Side-chain replacements in a minibinder against a DUF4252 protein

The target is a DUF4252 domain-containing protein from Bacteroidales incertae sedis.

Target sequence: MKRIVAIAALLMMALSAYAQSGKEIYNRYSGKKGVSSVYISPTMFGLMKELPDIHIESGDVNFGPIIKTFDGMYILSVEDSAIAADLEKEIGDMVSQGRFELLMEAVEESEKMRIYIVSKGDTVTDFLMLAHEPESASVISISGNMPMAELQKILSEAAE

Starting binder sequence: RRRFDSRDARFLARLAEEAPNLSFRSYFHRASDAFRRFLRDSGDPVDAVLAALYFFLGSIRLFVARRRR

Predicted starting complex, target first:
């Protein structure tokens, strides 16, 4: 009896840790003045998996296969200097405490762009992009089970 | 019909195509401003996913172009 309760508690902690790291930041900033926020739930992605592939004028990149591997997304767009600074610090803290790997970085004067991933074997489970300047910030967070091969295919197609 | 066709997503896609020819600061400001404007004006979740992916794509193209120079 006591061992079953301890195992259930561990499972509940493991199940909630993934969702809280991303959702907690979103909830803290969503609704603040100067903040635009979008949350796309796993249920919504389930519905979107039935959509046809999308082609665009700017290139041959097909997002259909990778979108089918998403199971959550949140976006924060900030137009406030204090909130932008707070968000950069909080994202930096989350990244430093987690298993995030820096995929790419571009920094000039006051503009910073960083892209991170979390992987488990050959699967990317989290994607995080931060674009920051003193007066604004944009954060894009995607969770899912993205095969590394699919991400590599998108990157290869993007490179020409 | 608007749910499947977004001018804002196409704008970000065109910007992603031009990204290799832009400086980092020029791309950063244009992409960030367009993304922010899109988020204020749109409630379509498909368009939000596409806009995010085009922002990512343009950023990758800029990064690749900078490495080659």
């Amino acid at each position: 009896m006591k061992r079953i309760v301890a195992i259930a508690a561990l499972l509940m902690m493991a199940l909630s840790a993934y969702a809280q790291s991303g959702k907690e930041i979103y909830n803290r900033y969503s609704g603040k003045k100067g903040v635009s926020s979008v949350y796309i739930s796993p249920t919504m992605f389930g519905l979107m998996k039935e959509l046809p592939d999308i082609h665009i004028e700017s290139g041959d990149v097909n997002f259909g296969p990778i979108i089918k591997t998403f199971d959550g997304m949140y976006i924060l767009s900030v137009e406030d200097s204090a909130i932008a600074a707070d968000l950069e610090k909080e994202i930096g803290d989350m990244v430093s405490q987690g298993r995030f790997e820096l995929l790419m970085e571009a920094v000039e004067e006051s503009e910073k762009m960083r892209i991170y991933i979390v992987s488990k074997g050959d699967t990317v489970t989290d994607f995080l992009m931060l674009a920051h300047e003193p007066e604004s910030a944009s954060v894009i967070s995607i969770s899912g089970n993205m095969p590394m091969a699919e991400l590599q295919k998108i990157l290869s197609e993007a490179a020409e | 019909r608007r749910r499947f066709d977004s001018r804002d997503a196409r704008f970000l896609a065109r910007l992603a195509e031009e990204a290799p020819n832009l400086s980092f600061r020029s791309y950063f400001h244009r992409a960030s401003d367009a993304f922010r404007r899109f988020l204020r004006d749109s409630g379509d979740p498909v368009d939000a996913v596409l806009a995010a992916l085009y922002f990512f794509l343009g950023s990758i193209r800029l990064f690749v172009a900078r490495r080659r120079r």

All structures and binding effects described here are computed predictions, and none is an experimental finding.

The first step is L39E, and its predicted effect on binding is strongly unfavorable. L39, in the binder's second helix, rests against target I75. Glutamate gives up that hydrophobic contact and sits near the like charge of target E79, a plausible reason why the binder adopts a different pose. The starting design remains the incumbent.

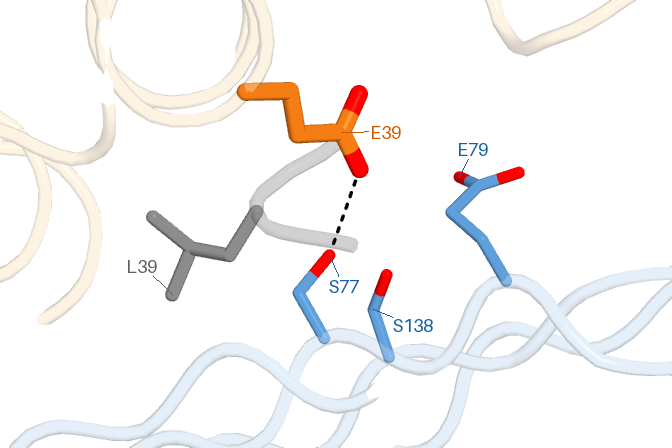
L39E near target S77, E79 and S138, with the old binder laid onto the new pose; in the close-ups, old side chains are gray, new ones orange and target residues blue. Here and below, any dashes link polar atoms that lie close in one sampled model; the discussion ignores those that don't recur across predictions.

For S32W, the model's call is that binding is sharply down. S32, also in the second helix, only grazes target A131, and tryptophan finds no lasting partner. The pose shifts, separating binder F24 from target A106 and E108 and breaking the salt bridge from binder R25 to target E109. The site may lack room for so large a ring.

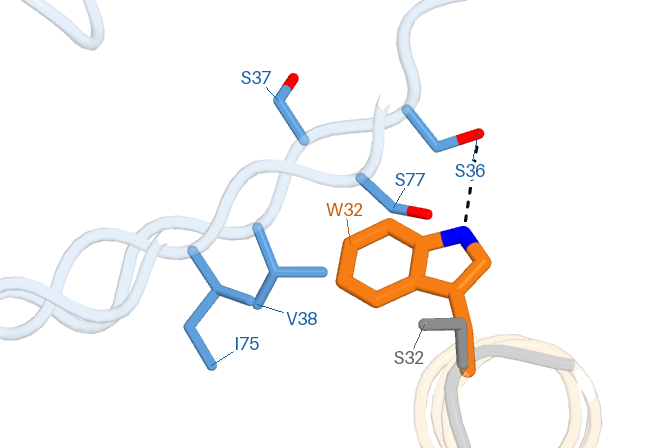
S32W with target S36, S37, V38, I75 and S77, the old binder laid onto the new pose.

Relative to the incumbent, F35L is predicted to disfavor complex formation. From the second helix, F35 spans the target's strand residues I75, S138 and I140, whereas leucine reaches only I75. Hydrophobic character alone seems insufficient here without the breadth of the ring.

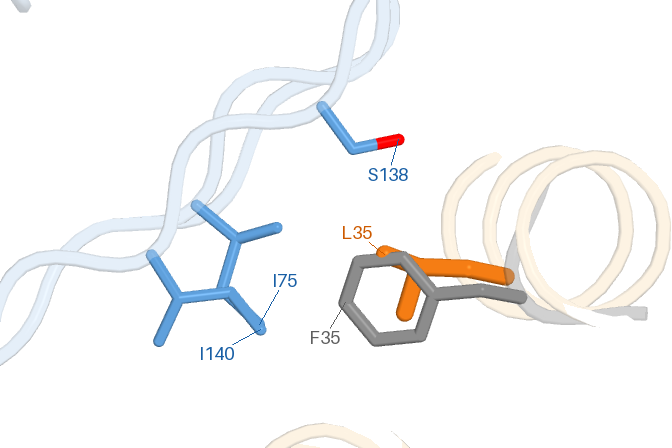
F35L beside target I75, S138 and I140.

Should F24L/I60L be adopted, the target is expected to be held far more weakly. In the incumbent, F24 of the second helix lies against target A106, E108, E111 and M113, and I60 of the third meets target M104 and L155. The variant cannot be placed reliably, so its contacts are unknown, and neither replacement can be blamed alone.

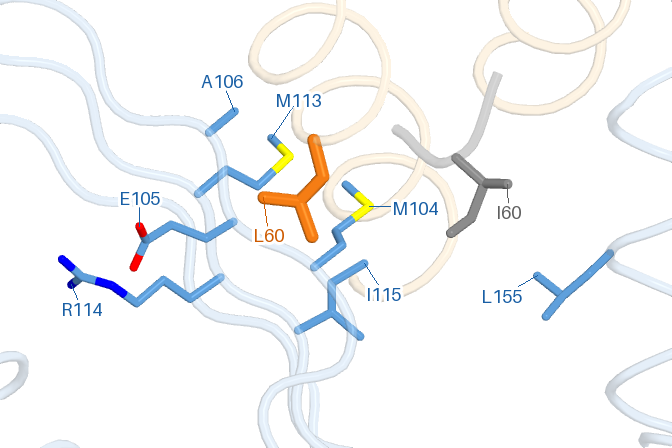
I60L laid onto the incumbent's pose, among target residues including M104, I115 and L155.

From what the model says, F63V likely diminishes binding greatly. The binder's F63, in the third helix, contacts target M104. Valine ends up beside target L103, I117 and M148 in a different pose. A short side chain that branches close to the backbone may be unable to hold the original arrangement.

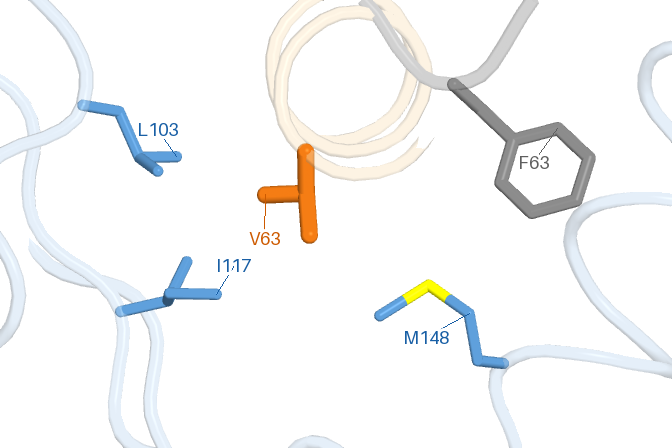
F63V with target L103, I117 and M148, the old binder laid onto the new pose.

The prediction for F35Y is strongly unfavorable. Tyrosine forms a hydrogen bond to target S138, but the pose changes and the ring's former packing against target I75 and I140 is gone. Together with F35L, this suggests a close-fitting site that suits phenylalanine and cannot easily take an added hydroxyl.

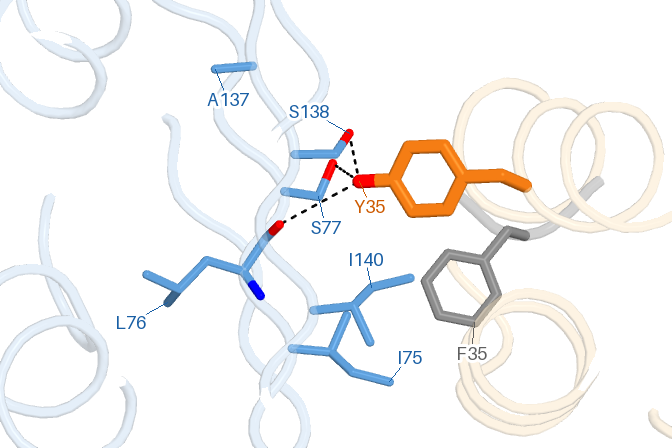
F35Y among target residues including I75, S138 and I140.

With R61K, computed binding is down by a wide margin. R61, in the third helix, leans on target A158, while lysine only brushes target S58, G59 and A158. The pose shifts, and distant contacts made by binder F24 and R25 are lost. The charge is unchanged, and the local contacts do not explain so large an effect.

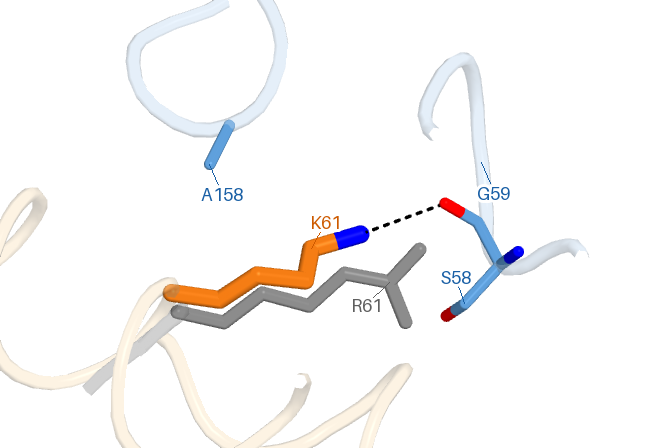
R61K with target S58, G59 and A158, the old binder laid onto the new pose.

Compared with the incumbent, A9F/A13E is predicted to disfavor the complex strongly. Both positions lie in the first helix, where A9 has no stable target contact and A13 just skims target S58. The model finds no dependable placement for the variant. The sparse original contacts offer no explanation, although added bulk or charge could disturb the binder's own fold.

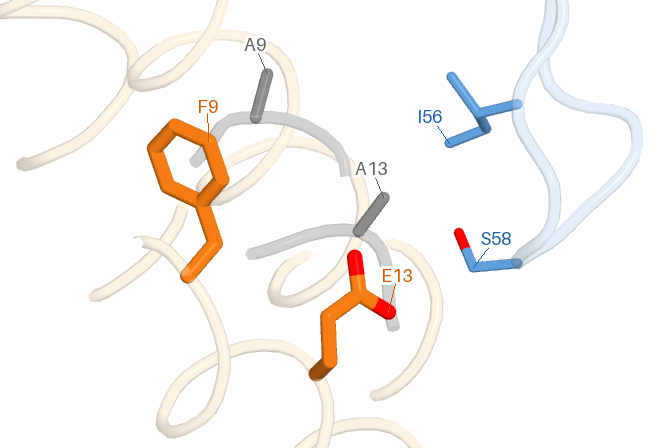
A9F/A13E laid onto the incumbent's pose, near target I56 and S58.

If R61L/R66L is adopted, the target should be held about as tightly in the model. Leucine at 61 keeps the contact with target A158. Leucine at 66, farther along the third helix, forfeits the salt bridge to target E108, while binder F24 gains target V107 and K112. Neither positive charge appears indispensable, though gains may offset losses. The incumbent stays.

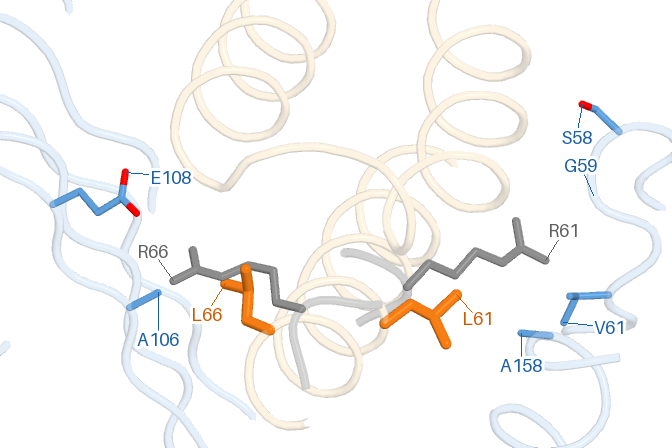
R61L/R66L with target residues including E108 and A158.

The model indicates that E17R/F55L likely diminishes binding severely. E17, in the first helix, rests on target S58, which arginine scarcely reaches. F55, in the third, covers target M113, M129 and I140, whereas leucine retains only a glancing contact with I140, and the pose shifts. Lost hydrophobic packing is a reasonable suspect, but the charge reversal cannot be excluded.

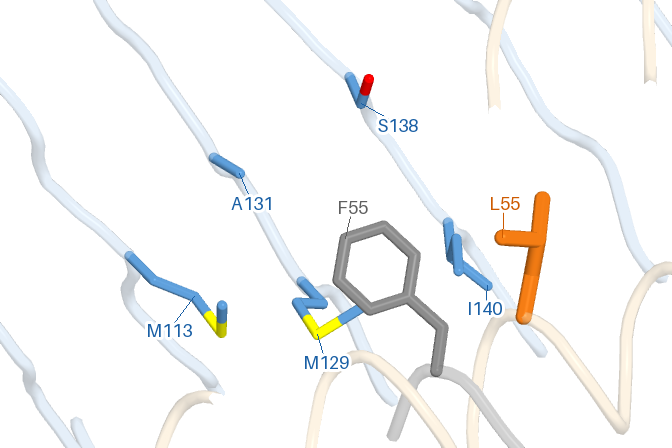
F55L with target M113, M129, A131, S138 and I140.

L53N is computed to be highly unfavorable. L53, in the third helix, sits against a hydrophobic cluster of target F63, I67 and F70. Asparagine keeps the two rings but loses I67, and binder F35 also parts from target I140. An amide probably pays to shed its water here and finds no polar partner in return.

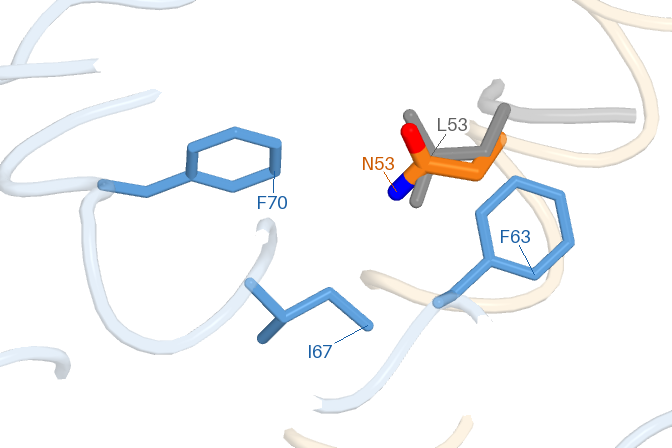
L53N against target F63, I67 and F70.

The call for R25D is that predicted binding falls steeply. From the second helix, R25 forms salt bridges with target E109 and E111. Aspartate makes no persistent contact, and the binder settles in a different pose. A short acidic side chain is presumably repelled by the glutamates that attract arginine.

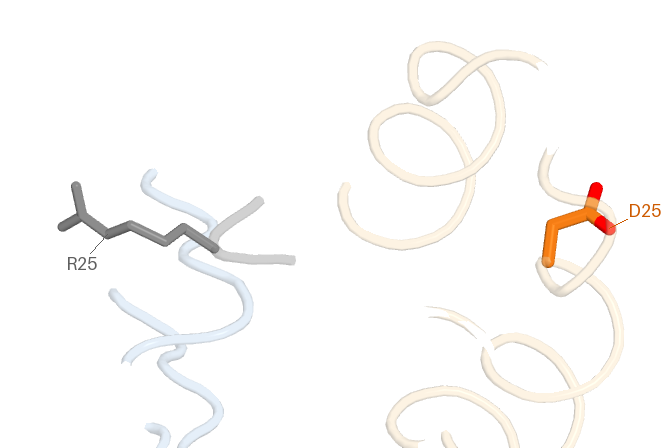
R25D, with the old binder laid onto the new pose and no target residue close enough to be drawn.

Relative to the incumbent, L57Y/F63M seems in the model to favor complex formation. Both replacements are in the third helix. Tyrosine keeps the leucine's contacts with target V61, F63 and A158, adds I154, and hydrogen-bonds to the backbone of target E157. Methionine keeps target M104 and extends to E105, A106, M113 and I115.

The tyrosine hydroxyl finds a partner without sacrificing packing, and the long, flexible methionine may follow the target's strands in a way that valine cannot. Neither replacement is tested alone, so the credit belongs to the pair. This variant becomes the incumbent.

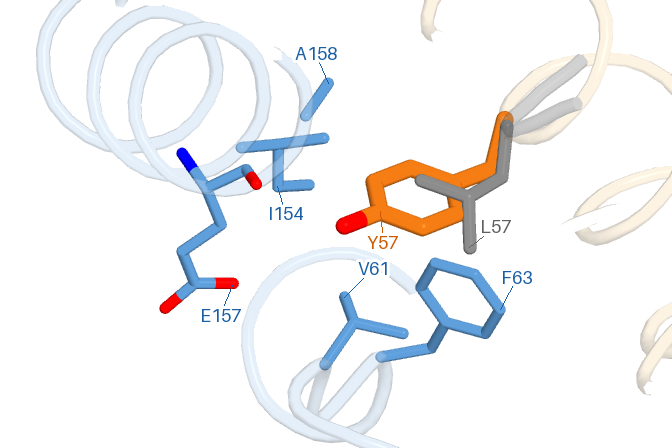
L57Y with target V61, F63, I154, E157 and A158.

Should L53Q be added, the target is predicted to be held more weakly. Glutamine contacts target F63 and I67 but loses F70, and neighboring binder residues V49 and F56 give up some packing. As with asparagine, a polar amide seems a poor match for this nonpolar cluster.

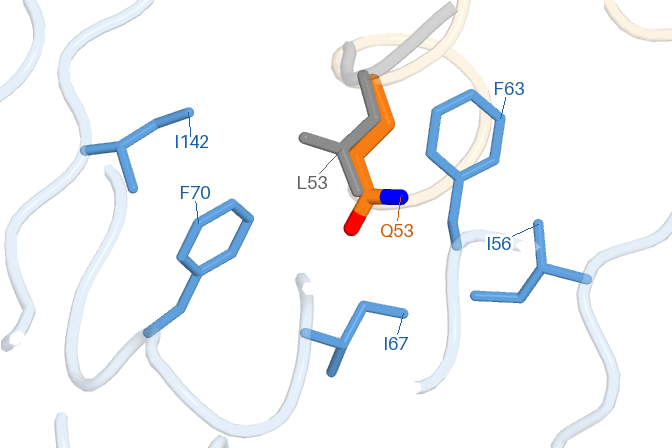
L53Q with target I56, F63, I67, F70 and I142.

According to the model, F24Y/S59L likely reduces binding greatly. F24 occupies the patch around target A106 and M113, and S59, in the third helix, also touches target M113. Both replacements add bulk near the same methionine, so crowding is possible. With no trustworthy pose for the variant, however, the cause remains open.

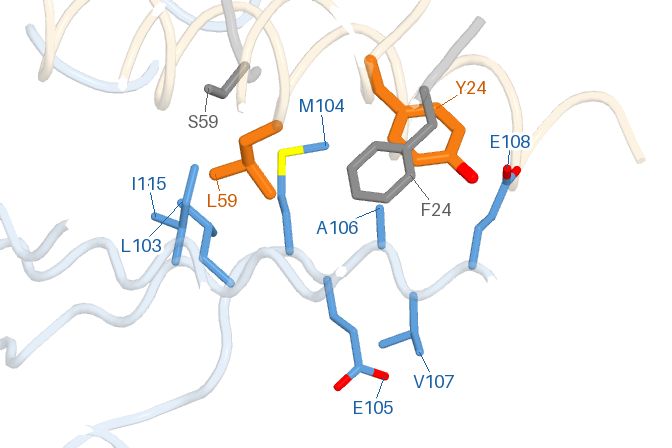
F24Y/S59L laid onto the incumbent's pose, near target residues including M104, A106 and E108.

For F56V, the predicted effect is favorable. F56, in the third helix, contacts target I115, F127, L128, M129, I140 and I142, and valine keeps only F127, M129 and I140. Elsewhere, binder L50 gains target I54, binder S59 gains target M129, and binder I60 gains target A158. The smaller side chain may let the whole helix seat better, outweighing its own lost contacts. F56V joins L57Y/F63M in the incumbent.

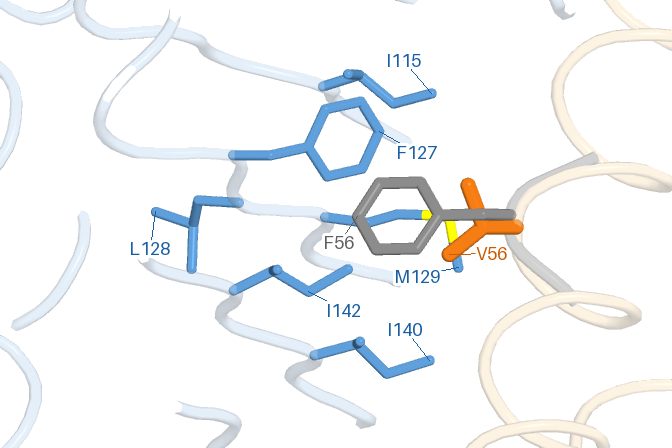
F56V with target I115, F127, L128, M129, I140 and I142.

With R2F/F35P, the model puts binding sharply down. R2, in the binder's N-terminal loop, has no regular partner, and phenylalanine there only brushes target D53 and H55. Proline at 35 keeps target I75 but loses I140, and binder H29 loses its hydrogen bond to target E111. Proline may distort the second helix, though this step does not isolate its effect.

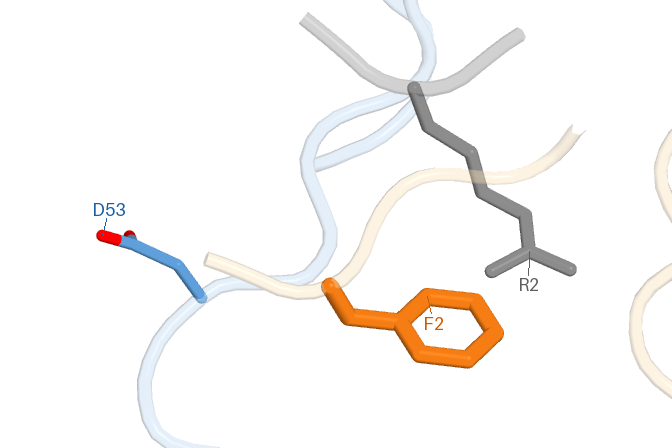
R2F near target D53, with the old binder laid onto the new pose.

Against the incumbent, A48I is predicted to leave complex formation essentially unaffected. A48, in the third helix, lies just within reach of target V38, I40 and I75. Isoleucine presses against V38 and I40, but binder V49 loses target I40, so packing may simply be redistributed. The replacement is not kept.

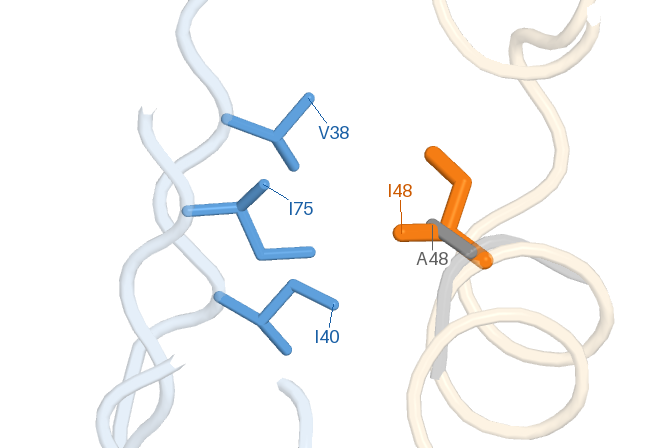
A48I with target V38, I40 and I75.

Should L39I/V64I be adopted, the target is expected to be held about equally tightly. Isoleucine at 39 adds target V38 and S77 to the leucine's S36 and I75. Isoleucine at 64, late in the third helix, adds target A158 to A159. Meanwhile, binder R36 loses its salt bridge to target E79 and binder D33 approaches the like charge of target E133, which may cancel the gains. The incumbent stays.

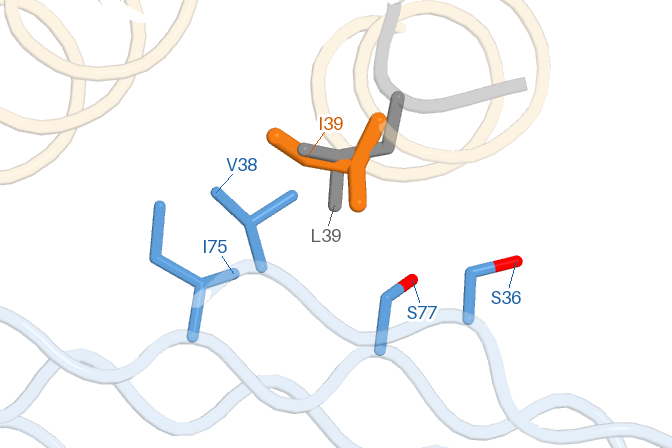
L39I with target S36, V38, I75 and S77.

The best design carries F56V/L57Y/F63M. It is predicted to bind better than the starting design, and its interface is modelled with confidence.

Final binder sequence: RRRFDSRDARFLARLAEEAPNLSFRSYFHRASDAFRRFLRDSGDPVDAVLAALYFVYGSIRLMVARRRR

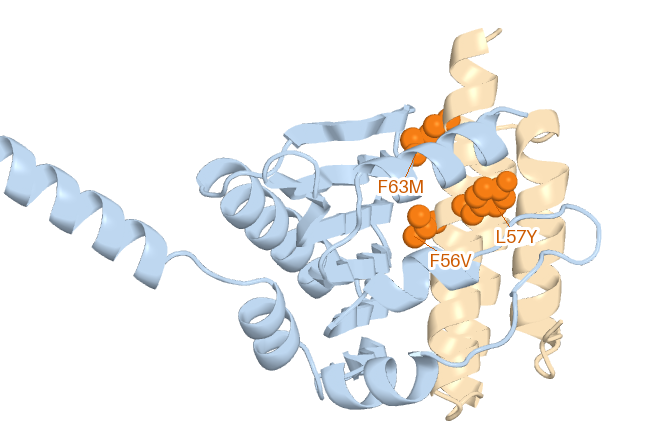
The final complex, with the target pale blue, the binder pale orange and the side chains that differ from the start shown as orange spheres.

For this target, the predictions favor a largely nonpolar face on the binder's third helix. Position 53 suits leucine rather than an amide, against target F63, I67 and F70. Position 56 does better with compact valine than with phenylalanine, against target F127, M129 and I140. Tyrosine at 57 and methionine at 63 are favored as a pair, reaching the target's C-terminal helix and its strands around M104 and M113, respectively. F55 and I60 also carry packing, and they and the small S59 are best retained, though each is changed only alongside another residue.

On the second helix, the predictions favor phenylalanine at 35 and an aliphatic residue at 39, both against target I75, with a small residue at 32 and arginine at 25 facing target E111. F24 and F28 cover the region around target M113, although F24 is never varied alone and F28 is untested.

The model disfavors acidic residues at binder positions 25 and 39, tryptophan at 32, leucine or tyrosine at 35, valine at 63 and, for unclear reasons, lysine at 61. Extra aliphatic bulk at 48, or at 64 together with L39I, brings no predicted gain. A good overall fit appears to matter more than the reach of any one side chain.